# Substitutions in a nanobody against an Enorma leucine-rich repeat protein

The target was a leucine-rich repeat domain-containing protein from Enorma.

Target sequence: MSENNKPSLLTSDLVHAIPIVNGVVSIPAGYDAIVGAYEGNNAITCVRLPEGMCCIGGRAFSCCGKLESIDIPDSIVAIGDYAFSSCPELKEVVLPLGVKRVGKCAFAHCKGLMRVSLPPSIEEIGEDTFIGCSSDLVYEVAVGSSADQYLQSLHLPRVSRRVWRSSATSEAL

Starting nanobody, numbered sequentially along the chain: QVQLVESGGGLVQPGRSLRLSCAASGYDASKYPDAWYRQAPGKQRELVASILHPSDTAYADSVKGRFTISRDNGKNTVYLQMNSLKPEDTAVYYCNVDSRSYWGQGTQVTVSS

Predicted starting complex, target first:
Amino acid sequence: MSENNKPSLLTSDLVHAIPIVNGVVSIPAGYDAIVGAYEGNNAITCVRLPEGMCCIGGRAFSCCGKLESIDIPDSIVAIGDYAFSSCPELKEVVLPLGVKRVGKCAFAHCKGLMRVSLPPSIEEIGEDTFIGCSSDLVYEVAVGSSADQYLQSLHLPRVSRRVWRSSATSEAL
Amino acid sequence: QVQLVESGGGLVQPGRSLRLSCAASGYDASKYPDAWYRQAPGKQRELVASILHPSDTAYADSVKGRFTISRDNGKNTVYLQMNSLKPEDTAVYYCNVDSRSYWGQGTQVTVSS
Repeated sequence: MSENNKPSLLTSDLVHAIPIVNGVVSIPAGYDAIVGAYEGNNAITCVRLPEGMCCIGGRAFSCCGKLESIDIPDSIVAIGDYAFSSCPELKEVVLPLGVKRVGKCAFAHCKGLMRVSLPPSIEEIGEDTFIGCSSDLVYEVAVGSSADQYLQSLHLPRVSRRVWRSSATSEAL
Repeated sequence: QVQLVESGGGLVQPGRSLRLSCAASGYDASKYPDAWYRQAPGKQRELVASILHPSDTAYADSVKGRFTISRDNGKNTVYLQMNSLKPEDTAVYYCNVDSRSYWGQGTQVTVSS
């Protein structure tokens, strides 16, 4: 009979019904992924994604010129290609435990990004994920993880073990 | 298939300028950054400049203010304008289109008095 395995996608055609209040957008439950929805948006400053969303898809927040923060739920397993590219005001990103893949150029030209936490669950990080980020960006990783090896191969500085207590996973537990 | 023709390198004195060109075919700029990398003898390859859109460029701290990346979409060509060249800019310069898909032979830039 009918296929119920098609993902429910939040796309740019649907976002006008979701209010932005003082720069804050809270995405309602019921979407499996967000894909291109806020590309080029210069009104949002803070995004809250619902529990149960599995993927931040391609270009979801690309070129969000005023985006300062995003609340990424523990259900997210993948960050798509260019998902946060050209977000100059994005200051800190905490990828939750459970993220498996980070796409190509996902944080490209995030010129204001000061800190990113890359959990040990990551199995794949795409090409140029942090191209054009500040040389002051602090990368927090678990020693020996795929993210640690990725950054090491690029000769990027990193900080280990200071953030990888179980606090983020403790909230999920 | 992407094909690259790099040009514009050479030997110049400190303080002079060079313009590197990278002509590409089969390239889809809407999906990938264009970038210039360089590799000095005995050092690792490093990013020099990248461009995602005509108005969205990023630079290594060591070249900021002196180098400019640009793209001519009509010619499918990426440029690197290098002003106020210093001896530490001496390297083989590689253009990258299609996000690390092609690394040609590069073009040598030598800055020496």

All structures and binding effects here were computed, and none was tested experimentally.

## T57N+A58T

With T57N+A58T, the target was predicted to find the nanobody a far looser partner. In the binder's CDR2, Thr57 had made a backbone hydrogen bond to target Lys111, while Ala58 lay against target His109 and Gly132. The mutant had no reliable pose, perhaps because branched threonine crowded position 58. The starting design remained the parent sequence, the best so far and the basis for the next comparison.

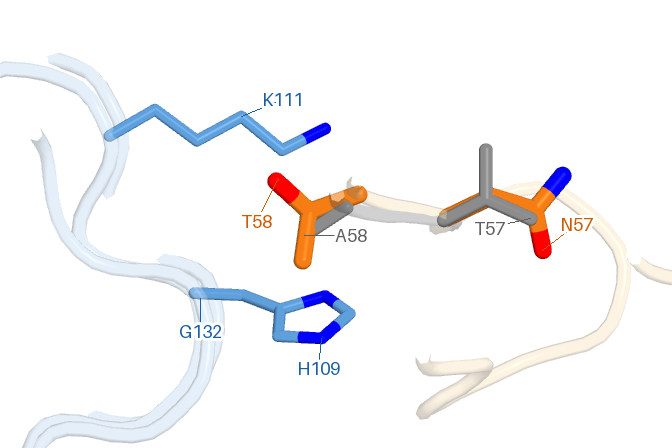
T57N+A58T near target His109, Lys111 and Gly132, with old side chains gray, new ones orange and target residues blue. The close-ups each come from a single predicted structure, whose polar contacts are dashed; the text counts only contacts that most of the models share.

## H53F+A58S

After H53F+A58S, the binder was predicted to bind more tightly. Its Ser58 kept alanine's packing and added a hydrogen bond to the backbone of target Gly132, a plausible benefit of a small hydroxyl group. Binder position 53 made no steady contact as either residue, and binder Arg100 lost its salt bridge to target Glu127. Neither substitution was tested alone, and both entered the parent sequence.

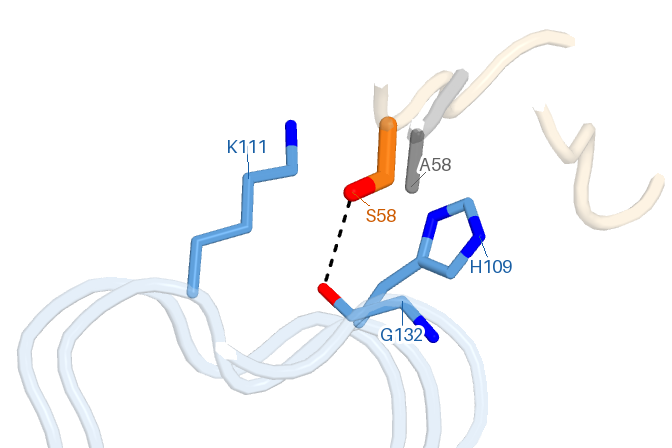
A58S near target His109, Lys111 and Gly132.

## Y32D+S58L

Applied to the parent sequence, Y32D+S58L strongly disfavored predicted binding and was discarded. In CDR1, binder Tyr32 had made a backbone hydrogen bond to target Tyr82. No dependable pose emerged. Leucine lacks the hydroxyl of binder Ser58 and may have been too bulky beside target Gly132, although Y32D could also have contributed.

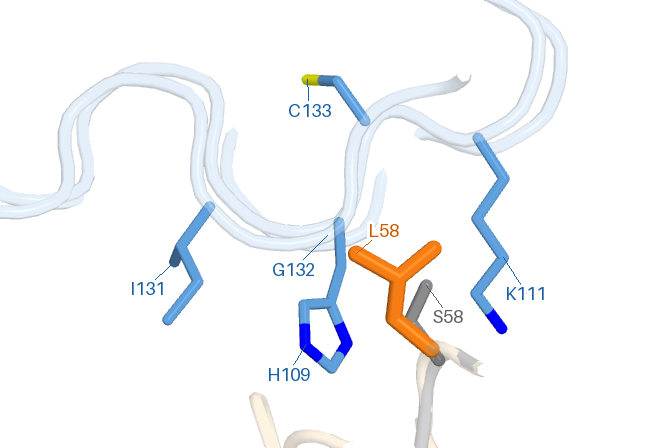
S58L, overlaid on the parent's pose, near target His109, Lys111, Ile131, Gly132 and Cys133.

## P54N

The P54N mutant's modeled grip on the target was tighter than before. Binder Pro54 in CDR2 had made no lasting contact, whereas asparagine rested against target Cys63 and hydrogen-bonded to Ser86. The neighboring binder Phe53 now reached target Arg59 and Tyr82, suggesting that removing the rigid proline also let the loop settle. P54N joined the parent sequence.

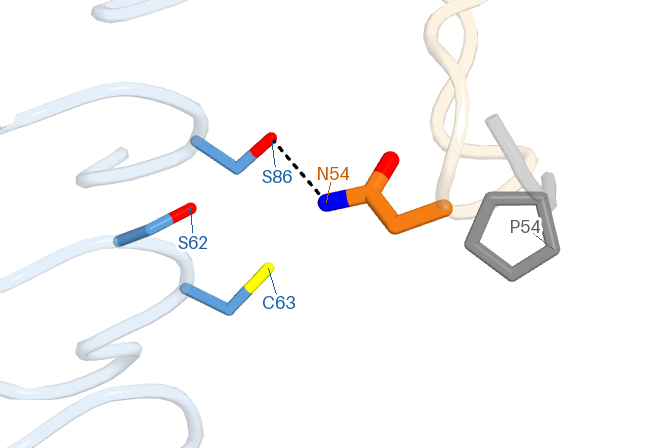
P54N near target Ser62, Cys63 and Ser86.

## D56S+S99G

D56S+S99G gave the target a much looser predicted partner and was dropped. Binder Asp56 had hydrogen-bonded to target Ser86 and His109 and formed a salt bridge with Lys111, while Ser99 in the binder's CDR3 only grazed target Glu127. The mutant could not be placed reliably. Losing the charge may have mattered, as may glycine's flexibility.

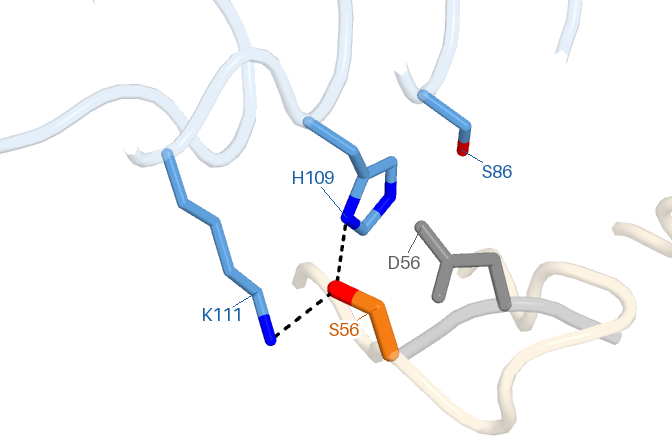
D56S near target Ser86, His109 and Lys111.

## S50R+I51L

After S50R+I51L, the binder was expected to bind far more loosely, so the parent sequence stood. In CDR2, its Ser50 had hydrogen-bonded to target His109 and nestled against Ile131, while its Ile51 only brushed target His109. Modeling found no convincing pose, plausibly because arginine was too large for serine's place.

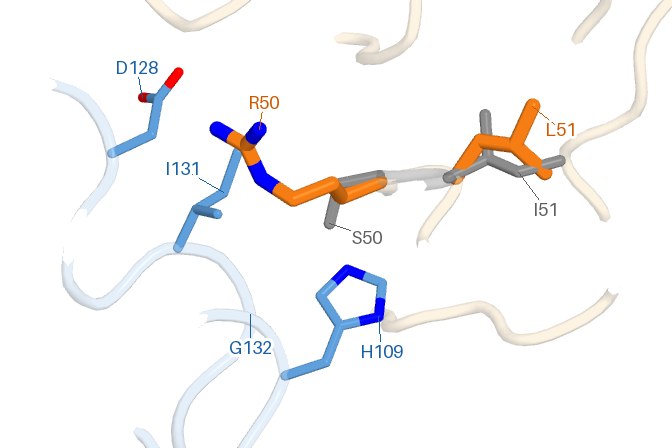
S50R+I51L, overlaid on the parent's pose, near target His109, Asp128, Ile131 and Gly132.

## P33L+S101R

P33L+S101R favored binding in the predictions. In CDR1, binder Pro33 had touched target Cys105, Asp128 and Ile131. Leucine kept Cys105 and Ile131 and added both packing and a backbone hydrogen bond with target Tyr82, a sensible fit for a largely nonpolar patch. Binder Leu52 also gained contact with target Tyr82 and Ser85, though some contacts elsewhere disappeared.

Binder position 101 in CDR3 had no steady contact before or after. This pointed toward P33L without isolating it, and both substitutions entered the parent sequence.

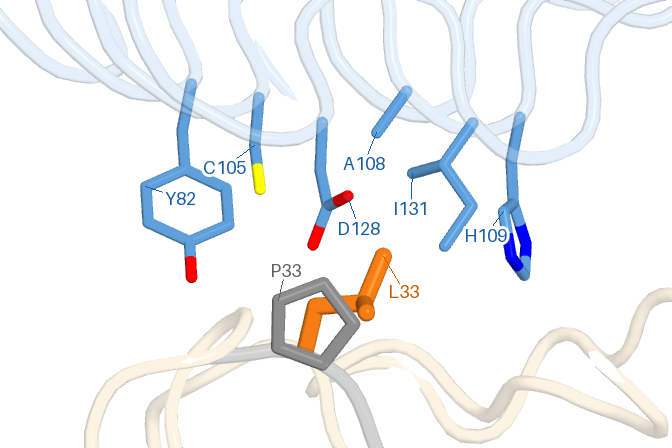
P33L near target Tyr82, Cys105, Ala108, His109, Asp128 and Ile131.

## L52T+N54H

The L52T+N54H mutant's computed grip was far looser than the parent's. Binder Leu52 had spanned target Tyr82, Ser85, Ser86 and His109, but the shorter threonine reached only His109. Binder His54 kept contact with target Cys63 and traded the hydrogen bond to Ser86 for one to Glu39. That new bond apparently could not offset the losses, and the pair was discarded.

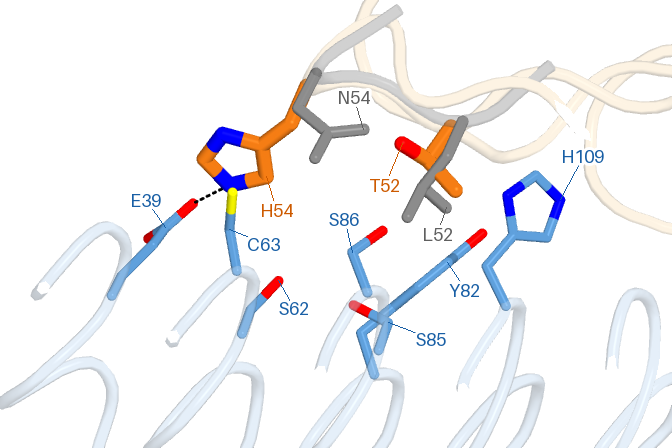
L52T+N54H near target Glu39, Ser62, Cys63, Tyr82, Ser85, Ser86 and His109.

## Y32D+D98L

With Y32D+D98L, the target was expected to find the binder a much looser partner. Binder Tyr32 by now only skimmed target Arg59 and Tyr82, whereas Asp32 hydrogen-bonded to target Tyr82 and formed a salt bridge with Lys104. Meanwhile, Leu98 in the binder's CDR3 lost the bridge that Asp98 had made to that same lysine. Supplying the charge from another loop seemed a poor exchange, and neither substitution was kept.

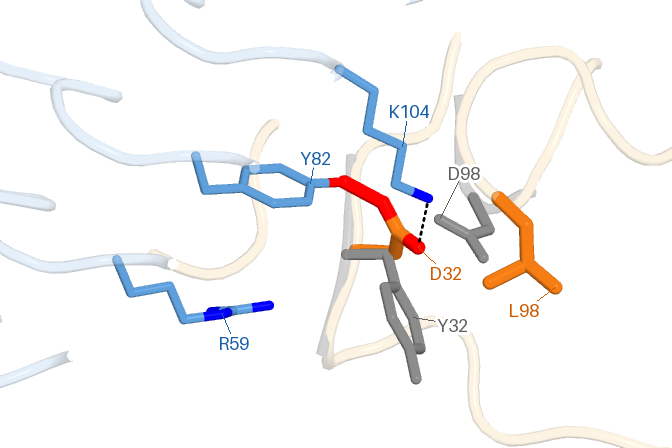
Y32D+D98L near target Arg59, Tyr82 and Lys104.

## T57L

After T57L, the binder was predicted to bind more loosely, and threonine was retained. Binder position 57 made the same backbone hydrogen bond to target Lys111 with either side chain, so the contacts did not explain the decline.

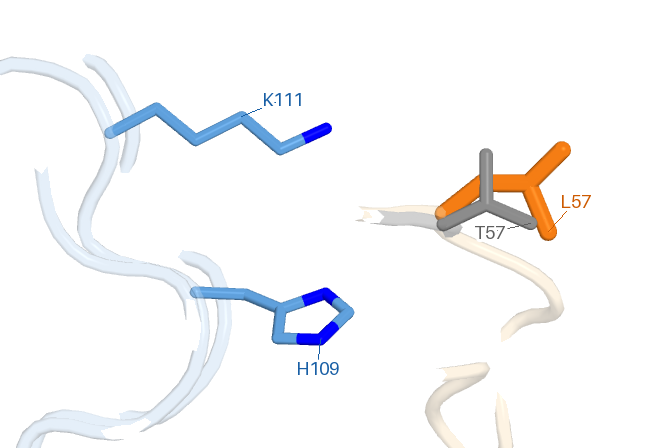
T57L near target His109 and Lys111.

## S50I+L52S

Applied to the parent sequence, S50I+L52S heavily disfavored modeled binding and was set aside. No trustworthy pose was found. Isoleucine could not supply binder Ser50's side-chain hydrogen bond to target His109, and serine was probably too short to replace binder Leu52 across target Tyr82, Ser85 and Ser86. Either change could have been responsible.

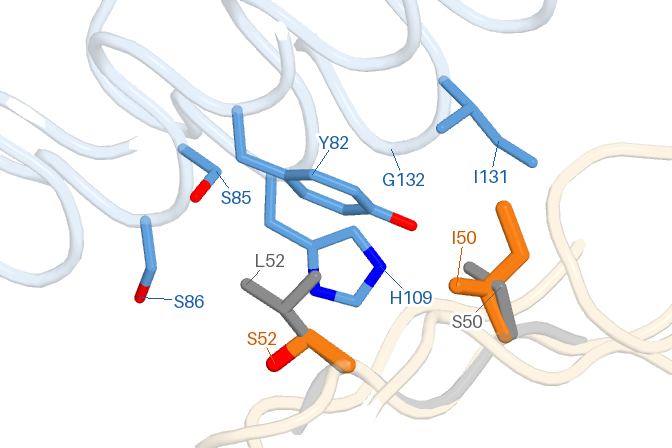
S50I+L52S, overlaid on the parent's pose, near target Tyr82, Ser85, Ser86, His109, Ile131 and Gly132.

## I51M+D56N

The I51M+D56N mutant's predicted grip was much looser than before, and it was not carried forward. Binder Met51, like isoleucine, scarcely reached target His109. Binder Asn56 hydrogen-bonded to target Ser86 and His109 but lost the salt bridge to Lys111, and the binder's Phe53 and Asn54 lost packing. Since asparagine resembles aspartate in shape, the missing charge was a likely contributor.

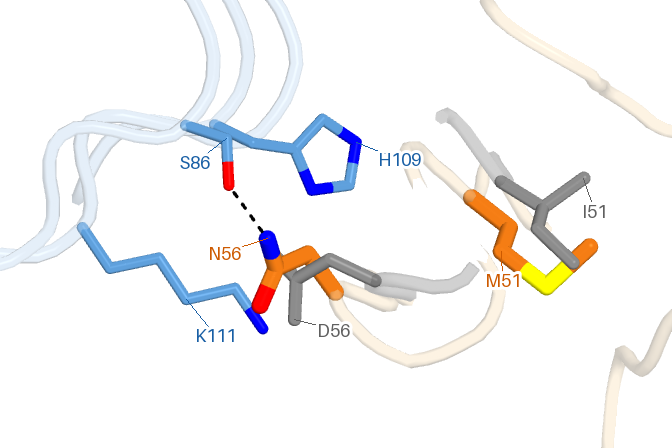
I51M+D56N near target Ser86, His109 and Lys111.

## L33F

L33F made the binder a far looser predicted partner for the target, so leucine stayed. Binder Leu33 had fitted against target Tyr82, Cys105 and Ile131, and phenylalanine alone left no credible pose. Its rigid ring was probably too large for a site that had accepted proline and leucine.

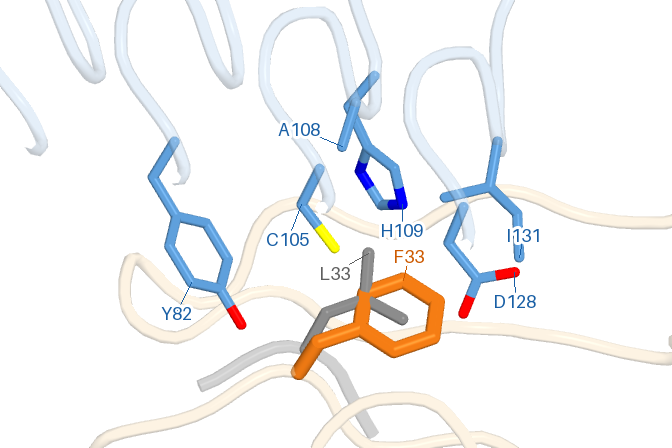
L33F near target Tyr82, Cys105, Ala108, His109, Asp128 and Ile131.

## D56L+T57D

After D56L+T57D, the binder was expected to bind much more loosely, leaving the parent sequence unchanged. The mutant had no well-defined pose. Leucine could not reproduce binder Asp56's side-chain bonds to target His109 and Lys111. Aspartate at binder position 57, where threonine had used its backbone to reach target Lys111, apparently did not compensate.

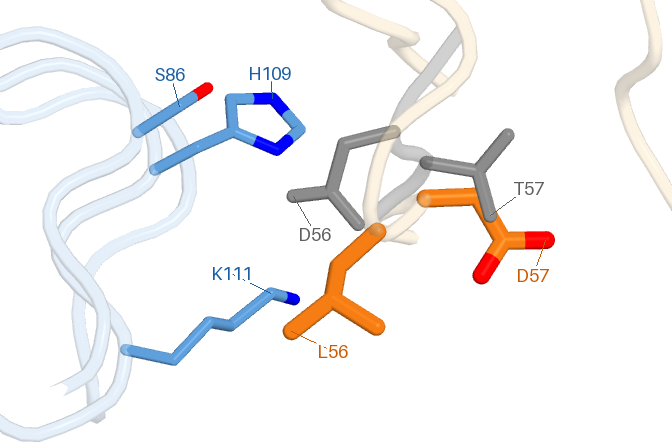
D56L+T57D near target Ser86, His109 and Lys111.

## D56S+R101E

D56S+R101E strongly disfavored computed binding and was not adopted. Binder Ser56 still hydrogen-bonded to target His109, but the salt bridge to Lys111 was gone. Binder Glu101, like arginine, made no steady contact. The result again suggested a need for negative charge at position 56, although the charge reversal at 101 could have acted indirectly.

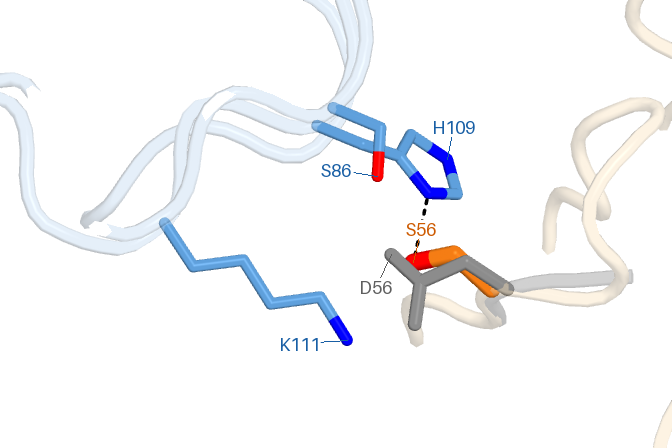
D56S near target Ser86, His109 and Lys111.

## T57Y+S99H

The T57Y+S99H mutant's expected grip was far looser than the parent's, and it was discarded. Binder Ser99 had lain against target Lys104 and Asp128, hydrogen-bonding to the latter, while binder Thr57 held its backbone bond to target Lys111. No reliable pose remained. Histidine may have crowded CDR3, but T57Y could also have done the damage.

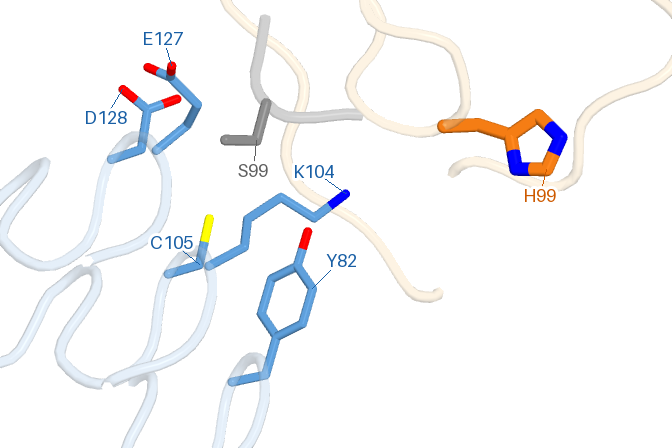
S99H, overlaid on the parent's pose, near target Tyr82, Lys104, Cys105, Glu127 and Asp128.

## Y32F+L33S

With Y32F+L33S, the target was predicted to find the binder a much looser partner, and the pair was dropped. Binder Phe32 made only glancing contact, much like tyrosine. Binder Ser33 lost leucine's backbone bond to target Tyr82 and its packing against Ile131, merely brushing Tyr82 and Cys105. The binder's Leu52 also lost contact with target Tyr82, Ser85 and Ser86. Serine probably left the nonpolar patch underfilled.

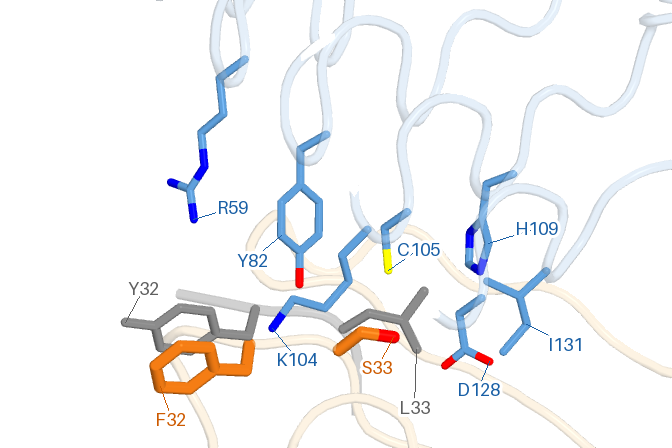
Y32F+L33S near target Arg59, Tyr82, Lys104, Cys105, His109, Asp128 and Ile131.

## The resulting design

The best design carried P33L+H53F+P54N+A58S+S101R. It was predicted to bind far better than the starting nanobody, with a confidently modeled interface.

Final sequence: QVQLVESGGGLVQPGRSLRLSCAASGYDASKYLDAWYRQAPGKQRELVASILFNSDTSYADSVKGRFTISRDNGKNTVYLQMNSLKPEDTAVYYCNVDSRRYWGQGTQVTVSS

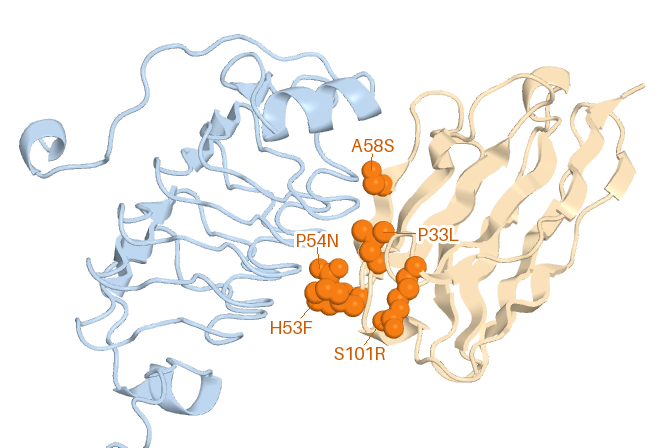
The final complex, with the target pale blue, the binder pale orange and side chains that differ from the start as orange spheres.

## What the predictions favored

The predictions favored medium-sized nonpolar side chains at binder positions 33 and 52. Leu33 covered target Tyr82, Cys105 and Ile131, and Leu52 spanned target Tyr82, Ser85, Ser86 and His109. Beside them, binder Phe53 lay against target Arg59, Cys63 and Tyr82, binder Asn54 hydrogen-bonded to target Ser86, and framework Leu47 of the binder touched target Ile131.

Around target His109, the preference was for small residues, with serine at binder positions 50 and 58 and threonine at 57. Complementary charges completed the interface: binder Asp56 paired with target Lys111, binder Asp98 with target Lys104, and binder Arg100 with target Glu127 and Asp128. Binder Ser99 added a hydrogen bond to that same aspartate.

The changes to avoid were added bulk at binder positions 50, 58 and 99, small polar residues at 33 or 52, and loss of the acids at 56 and 98, though these lessons came from paired substitutions. The most direct evidence, from single substitutions, favored asparagine over proline at 54, threonine over leucine at 57, and leucine over phenylalanine at 33.